# An antibody Fv against a cupin domain protein, change by change

The starting design is an antibody Fv that sits on strands and loops of its target, a cupin domain-containing protein from Hyphomicrobiales.

Starting design: VH: DVQLQESGPSLVKPSQTLSLTCSVTGDSIKDKIWSWIRKFPGNRLEYMGFVNPRDITVYNPSLKSRISITRDTSKNQYYLDLNSVTTEDTATYYCANHGLIYWGQGTLVTVSA VL: DIVLTQSPATLSVTPGNSVSLSCRASQSVSEVLHWYQQKSHESPRLLIKYASTRMSGIPSRFSGSGSGTDFTLSINSVETEDFGMYFCQQSDDSPRTFGGGTKLEIK

Target: MNKLMQPASAGRPEEEKFYVVDSDAMAWGDGGGEGFLSKELLYSEDGRGAHLIKVEPGAYAGSHSHDRIEHLFVLEGDFYDQNQTYKKGDFVVREAGANHIAGSKNGALIFLMFI

Co-folded model of the target and the binder:
């Protein structure tokens, strides 16, 4: 499926095939679990997308998986799964169907893509 | 069908430690976050803090180092300790899940000499 | 701490009429604001999460709106079981805070 990703509620598409999302102007909303907040930067009908995720100190999400490959980059703070704690600058890949938990001790800001 | 129930003394003297237990049935506490909230006379609610599955705790700064939230997964219980209480700590204390969807019935604790 | 100011403090209404309850935050909480009902001698009940998402089992006469600092809980055609206290609560920033409440009472 080769559908073009689109900004969620950002400015209108143009024929130049370039998009800009001002994430600072977006509101935080439900990020799929208590203590996880999300800004949906891009979406597609086939489940691909990109998000900023804000993780509160002490937040925890129990074991789950995704149908798509998950790429995440830690922008700030600390973020852990069952294997290790990641820090600012770490790039993490979870293959489709990989079970994981997620949490943060001190809070985190994460860029997350489903591809 | 998750149920929470607070238990503990209803009267505590100033300077003592207020200790409460939340007993959870219908779900395991092991892999979820659990909270304490209190309601003062006059209907003011205060979020006190929580404990997560890694025993990481997050407390309201207004309680400083007086508060401790701990858990015992073998008993499916978690606990509130609030030390050095004053009459200003008189309130109804609630346990609840992280999303504040499931609440206990509440227990009134009076702090009085 | 983010202060949530609810107004009015008391709202008297005849059953069948519609009302709006206000919650104003001291700084933006985005959409991360929730509404609770608490009747006498009961625990709080979550009505609306994330400003506008009604919880399962909550009657459709309840609706929420707003973003940023100004939020409204609307009750269309108030019923006798709706009387009680209503609280807003934000979870955008630590610590989580509650509003002072609005008492909805029979006129």
């Amino acid at each position: 499926m080769n559908k073009l990703m689109q900004p969620a509620s950002a400015g209108r598409p143009e024929e130049e095939k370039f998009y800009v999302v001002d994430s600072d102007a977006m509101a935080w909303g439900d990020g799929g679990g208590e203590g996880f907040l999300s800004k949906e930067l891009l979406y597609s009908e086939d489940g691909r997308g990109a998000h900023l995720i804000k993780v509160e100190p002490g937040a925890y999400a129990g074991s789950h998986s995704h149908d798509r490959i998950e790429h995440l980059f830690v922008l700030e703070g600390d973020f852990y799964d069952q294997n290790q704690t990641y820090k600012k600058g770490d790039f993490v890949v979870r293959e489709a169907g990989a079970n994981h938990i997620a949490g943060s001790k001190n809070g985190a800001l994460i860029f997350l893509m489903f591809i | 069908d998750v149920q929470l129930q607070e238990s503990g003394p209803s009267l505590v003297k100033p300077s003592q430690t207020l200790s409460l237990t939340c007993s959870v049935t219908g779900d395991s506490i092991k892999d979820k976050i659990w909270s304490w909230i209190r309601k003062f006379p006059g209907n003011r609610l205060e979020y006190m803090g929580f404990v997560n599955p890694r025993d990481i705790t997050v407390y309201n700064p207004s309680l400083k180092s007086r508060i401790s939230i701990t858990r015992d997964t073998s008993k499916n219980q978690y606990y509130l300790d609030l030390n050095s209480v004053t009459t200003e700590d008189t309130a109804t204390y609630y346990c609840a899940n992280h999303g504040l969807i499931y609440w206990g019935q509440g227990t009134l604790v009076t702090v009085s000499a | 701490d983010i202060v949530l100011t609810q107004s009015p403090a008391t709202l008297s209404v005849t059953p069948g009429n519609s009302v709006s309850l206000s919650c104003r935050a001291s700084q933006s909480v985005s959409e991360v604001l929730h509404w609770y009902q608490q009747k006498s001698h009961e625990s709080p009940r979550l009505l609306i999460k994330y400003a506008s998402t009604r919880m399962s089992g909550i009657p459709s006469r309840f609706s929420g709106s707003g973003s940023g600092t100004d939020f409204t809980l609307s009750i269309n055609s108030v019923e006798t079981e709706d009387f009680g206290m209503y609280f807003c609560q934000q979870s955008d920033d630590s610590p989580r805070t509650f509003g002072g409440g609005t008492k909805l009472e029979i006129k």

Residues are numbered sequentially along each chain, not by an antibody scheme. VH covers target Pro57 through Tyr60 and reaches Glu34, Tyr80, Asp81 and Lys105. VL lies along target Ala27 through Asp30 and also meets Leu37 and Lys54.

All structures and binding changes here are computed predictions, with nothing measured at the bench. Each candidate makes one change to the parent, the best design so far, and is compared with it.

## Candidate 1: VL Y50E

VL Tyr50, in CDR-L2, rests against target Gly29 and Asp30. Y50E replaces its ring with an acidic side chain.

The predicted effect is negative, and the parent stays. The model cannot place this candidate reliably, but lost ring packing and repulsion from target Asp30 are plausible causes.

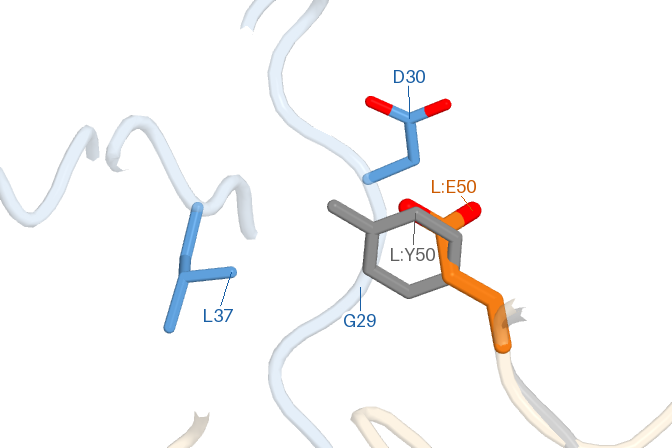
VL Y50E, laid onto the parent's pose, with the old side chain gray, the new one orange and target Gly29, Asp30 and Leu37 blue. Dashes in these pictures mark polar contacts in a single prediction; the text follows the consensus of the predictions, so the two can differ.

## Candidate 2: VH V58Y

V58Y puts a large aromatic residue in CDR-H2, where VH Val58 touches target Pro57.

This change has a negative predicted effect and is dropped. No trustworthy pose emerges; tyrosine may be too bulky for the space valine fills.

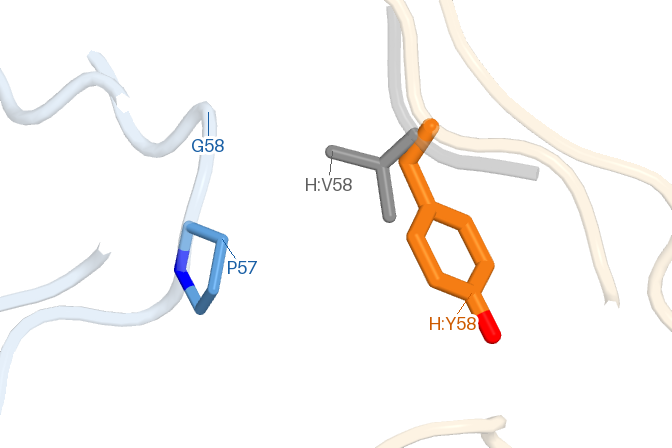
VH V58Y, laid onto the parent's pose, with target Pro57 and Gly58.

## Candidate 3: VL Y50F

Y50F removes the hydroxyl from VL Tyr50, leaving the ring that meets target Gly29 and Asp30.

The predicted effect is positive, making this the new parent. VL Phe50 keeps both contacts and adds target Leu37. Elsewhere, VL Lys49 gains a salt bridge with target Asp30, and VH His98 a hydrogen bond to target Glu56. Taken with Y50E, this suggests the site prefers a nonpolar ring.

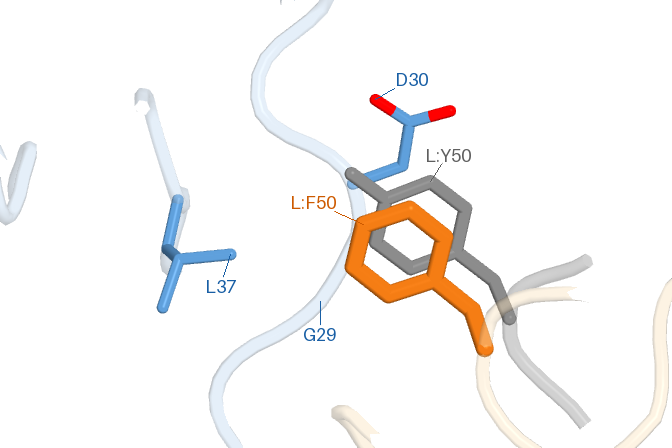
VL Y50F with target Gly29, Asp30 and Leu37.

## Candidate 4: VH I56L

VH Ile56, in CDR-H2, lies against target Tyr80 and Lys105. I56L moves the side chain's branch point.

The predicted effect is neutral, so isoleucine stays. Leucine touches only target Lys105, suggesting that this position's contact with Tyr80 contributes little.

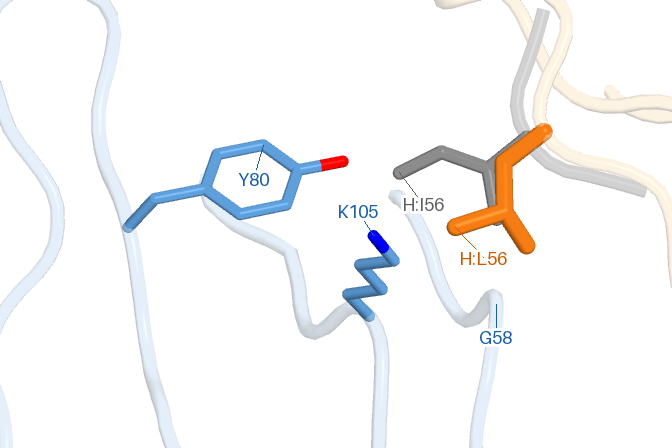
VH I56L with target Gly58, Tyr80 and Lys105.

## Candidate 5: VL S30F

In CDR-L1, VL Ser30 sits against target Ala27 and Trp28. S30F exchanges this small polar residue for a large hydrophobic one.

A strongly negative predicted effect rules the change out. The pose is too uncertain to read contacts from, though a ring might crowd the nearby target backbone.

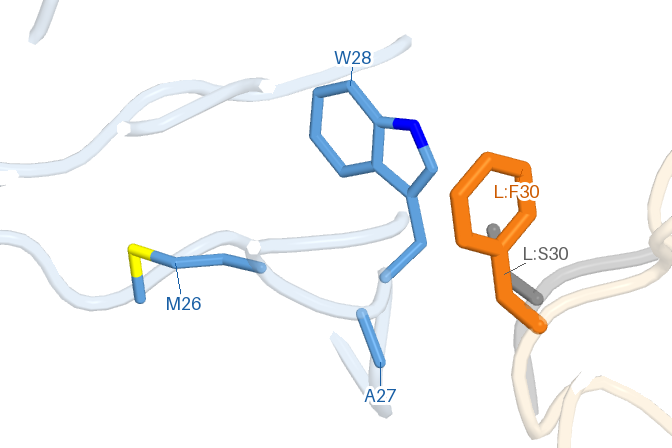
VL S30F with target Met26, Ala27 and Trp28.

## Candidate 6: VH F50Y

F50Y adds a hydroxyl to VH Phe50, a CDR-H2 residue resting on target Gly58.

Here the predicted effect is positive, and the change is carried forward. VH Tyr50 still meets Gly58 and now hydrogen-bonds to target Glu56 and the backbone of Pro57. The hydroxyl probably helps because it finds polar partners, which the one on VL Tyr50 did not show.

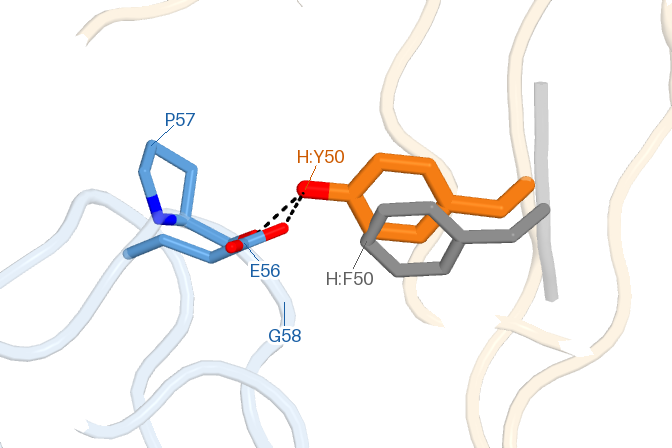
VH F50Y with target Glu56, Pro57 and Gly58.

## Candidate 7: VL D92Y

VL Asp92, in CDR-L3, holds target Lys54 through a salt bridge and a hydrogen bond from its own backbone. D92Y trades the charge for an aromatic ring.

The candidate becomes the parent, with a positive predicted effect. VL Tyr92 keeps the backbone bond and packs against target Trp28 and Lys54, while VL Val32 loses touch with Trp28. The broader packing apparently outweighs the salt bridge, a type of contact that often adds little when exposed to water.

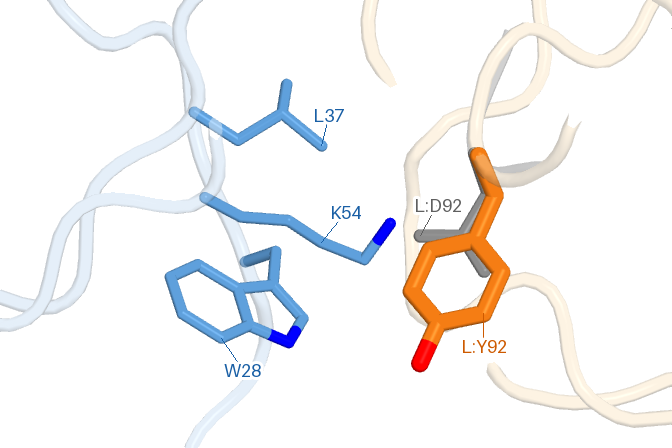
VL D92Y with target Trp28, Leu37 and Lys54.

## Candidate 8: VL S91N

VL Ser91, in CDR-L3, has no consistent contact with the target. S91N gives it a longer polar side chain.

The predicted effect is negligible, and serine remains. Asparagine only grazes target Leu37 and Glu56, probably too lightly to matter.

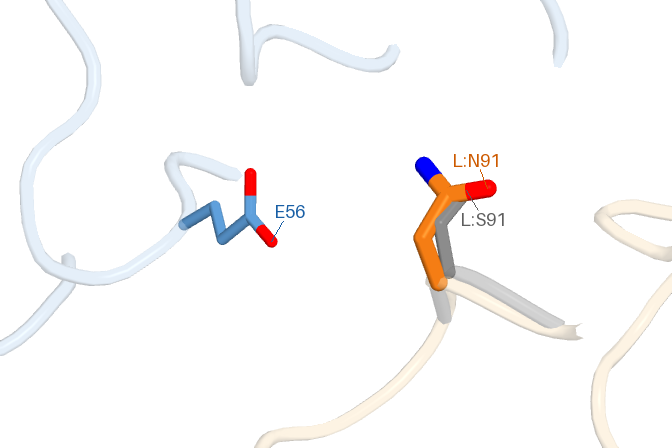
VL S91N with target Glu56.

## Candidate 9: VH P53G

VH Pro53, in CDR-H2, leans on target Tyr60. P53G replaces its rigid ring with flexible glycine.

The change is rejected, its predicted effect sharply negative. VH Gly53 hardly reaches Tyr60, although VH Asp31 and Asn52 gain contacts with that residue and VH Arg54 with target Ile101. These apparently cannot replace proline's packing or its restraint on the loop.

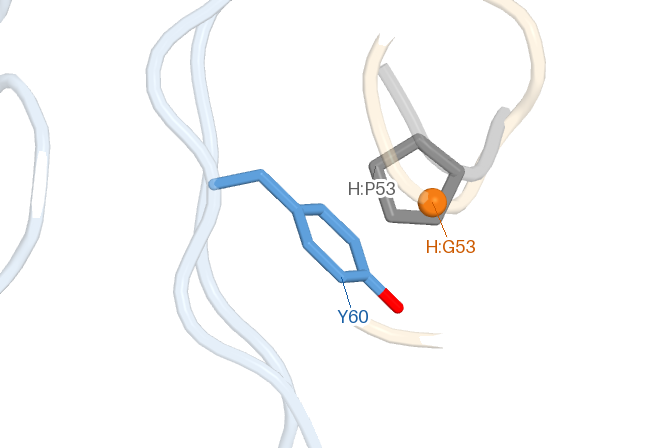
VH P53G with target Tyr60.

## Candidate 10: VL R96Y

In the parent, VL Arg96 of CDR-L3 forms a salt bridge with target Glu56. R96Y substitutes an uncharged ring.

The predicted effect is negative, so arginine stays. Tyrosine only brushes Glu56, and VH Tyr50 loses its hydrogen bond to the same residue. Arginine may both balance the glutamate's charge and position it for other partners.

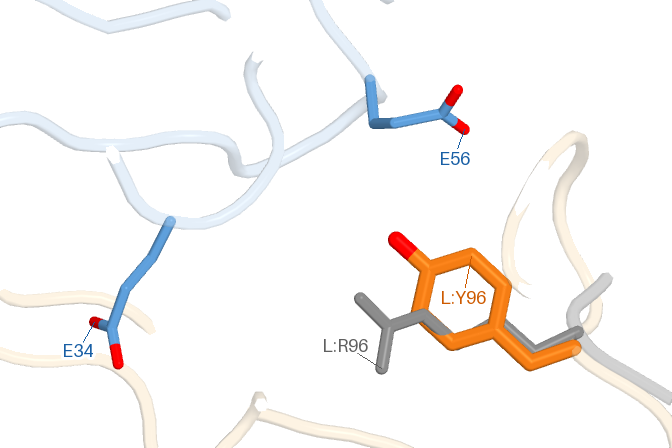
VL R96Y with target Glu34 and Glu56.

## Candidate 11: VH H98Q

VH His98, in CDR-H3, touches target Glu34 and hydrogen-bonds to Glu56. H98Q swaps its ring for an amide.

With a negative predicted effect, this candidate is set aside. Glutamine retains the Glu34 contact but not the bond to Glu56. Histidine's ring likely presents a donor in a geometry the more flexible glutamine does not reproduce.

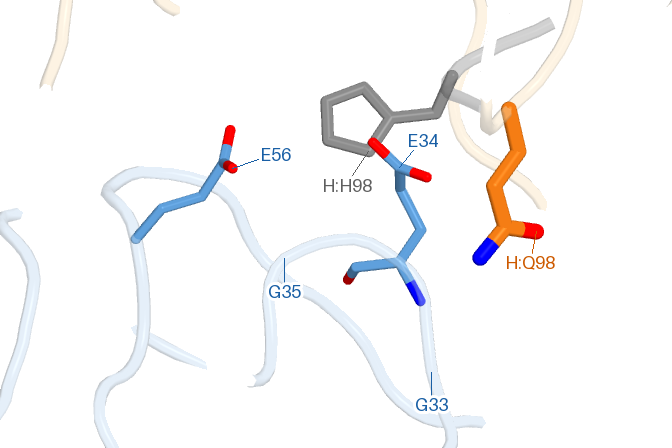
VH H98Q with target Gly33, Glu34, Gly35 and Glu56.

## Candidate 12: VH I33Y

I33Y places tyrosine in CDR-H1, where VH Ile33 contacts target Ala59 and Tyr60.

The predicted effect is strongly negative, and the parent stands. Without a dependable pose, the cause is a guess: the longer side chain may not fit against this target strand.

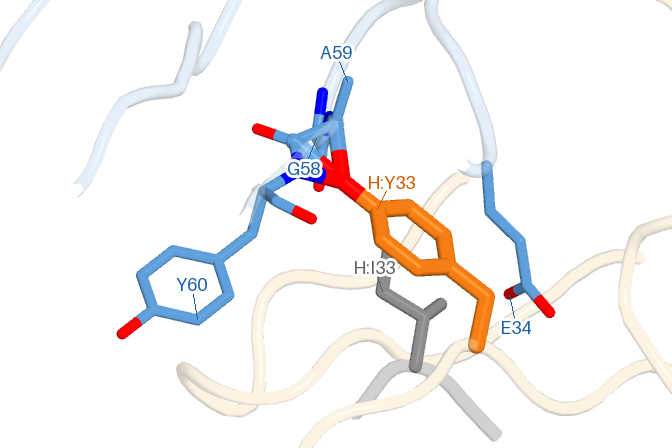
VH I33Y with target Glu34, Gly58, Ala59 and Tyr60.

## Candidate 13: VL S30D

VL Ser30 now touches target Trp28 and hydrogen-bonds to its backbone. S30D introduces a short acidic side chain.

The parent is kept, as the predicted effect is about neutral. Aspartate preserves both interactions and adds target Ala27. VL Arg96 gains a salt bridge with target Glu34, while VL Tyr92 stops packing against target Lys54. These shifts may cancel, and a small polar residue seems sufficient here.

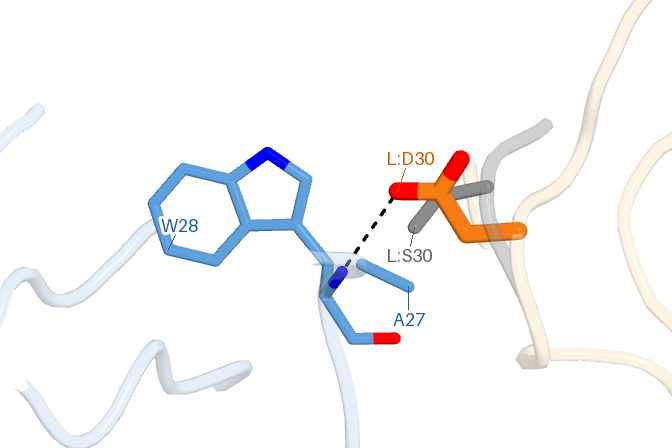
VL S30D with target Ala27 and Trp28.

## Candidate 14: VH P53L

P53L replaces VH Pro53, which contacts target Tyr60, with a larger hydrophobic residue.

The predicted effect is large and negative, so proline remains. The complex cannot be modelled with confidence. Since glycine also fares badly, proline's particular shape and backbone constraint probably matter more than hydrophobicity alone.

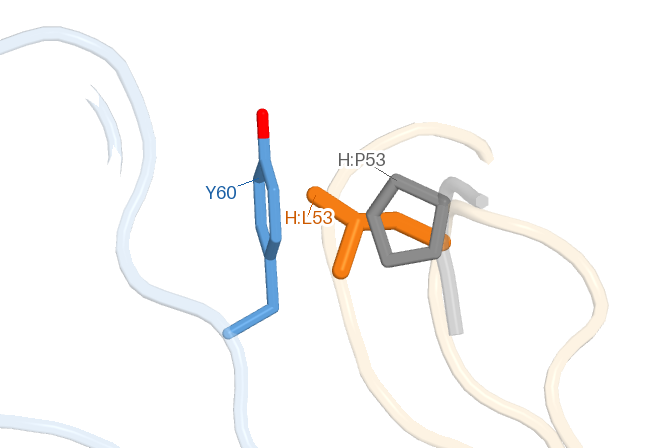
VH P53L with target Tyr60.

## Candidate 15: VH H98G

H98G removes the side chain with which VH His98 meets target Glu34 and Glu56.

The change is discarded for a strongly negative predicted effect. Glycine scarcely touches Glu34 and makes no bond to Glu56, though VH Arg54 gains one to the backbone of target Asp81. Glutamine keeps the packing and costs less, suggesting that both of histidine's contacts count.

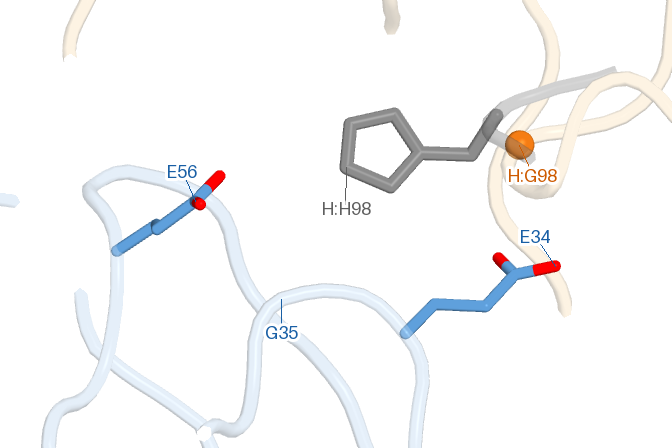
VH H98G with target Glu34, Gly35 and Glu56.

## Candidate 16: VL S30Y

S30Y puts a hydroxyl-bearing ring in place of VL Ser30, which contacts target Trp28 and bonds to its backbone.

The predicted effect is negative, leaving the parent unchanged. Tyrosine still lies against Trp28 but loses the hydrogen bond. Together with phenylalanine and aspartate, it suggests that this position needs a polar group on a short side chain.

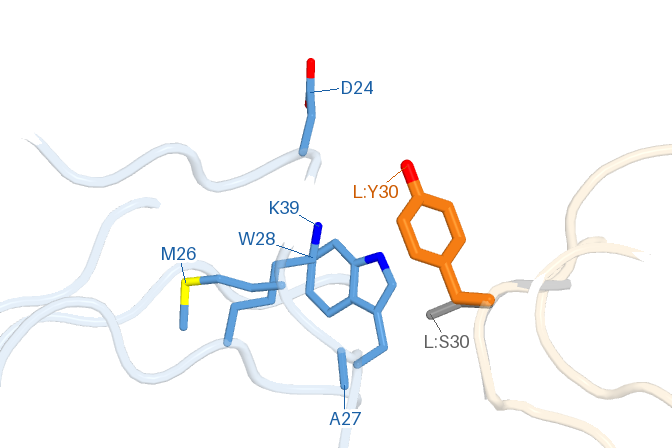
VL S30Y with target Asp24, Met26, Ala27, Trp28 and Lys39.

## What this target wants from a binder

The best design is candidate 7, which combines VL Y50F, VH F50Y and VL D92Y. Their joint predicted effect relative to the start is strongly positive, and the interface is modelled with confidence.

Final design: VH: DVQLQESGPSLVKPSQTLSLTCSVTGDSIKDKIWSWIRKFPGNRLEYMGYVNPRDITVYNPSLKSRISITRDTSKNQYYLDLNSVTTEDTATYYCANHGLIYWGQGTLVTVSA VL: DIVLTQSPATLSVTPGNSVSLSCRASQSVSEVLHWYQQKSHESPRLLIKFASTRMSGIPSRFSGSGSGTDFTLSINSVETEDFGMYFCQQSYDSPRTFGGGTKLEIK

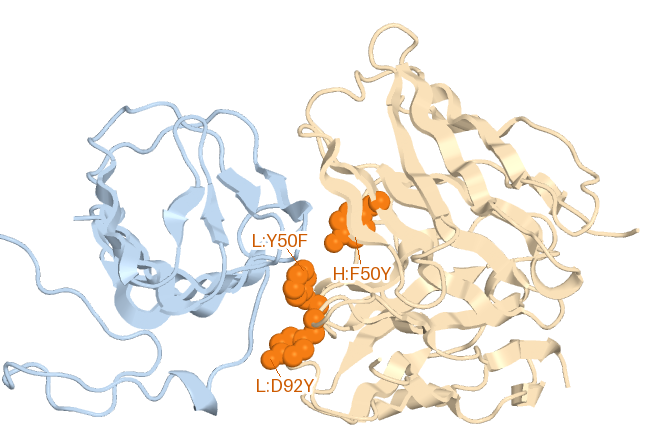
The final complex, with the target pale blue, the binder pale orange and the side chains changed from the start as orange spheres.

Around target Glu56, the predictions favor a polar network: hydrogen bonds from VH Tyr50 and VH His98, and a positive charge from VL Arg96. Near target Trp28 and Leu37 they favor aromatic packing, with VL Phe50 against Gly29, Asp30 and Leu37, and VL Tyr92 against Trp28 and Lys54. VL position 30 does best with a short polar residue, serine or aspartate, that bonds to the target backbone.

Along target Pro57 through Tyr60, the predictions favor keeping the compact nonpolar VH Ile33, Pro53 and Val58. VH position 56 tolerates leucine and VL position 91 asparagine, without gain. The changes to avoid, by these predictions, are large rings at VH 33, VH 58 or VL 30, an acid at VL 50, replacement of VH Pro53, and substitutions that take a partner away from target Glu56.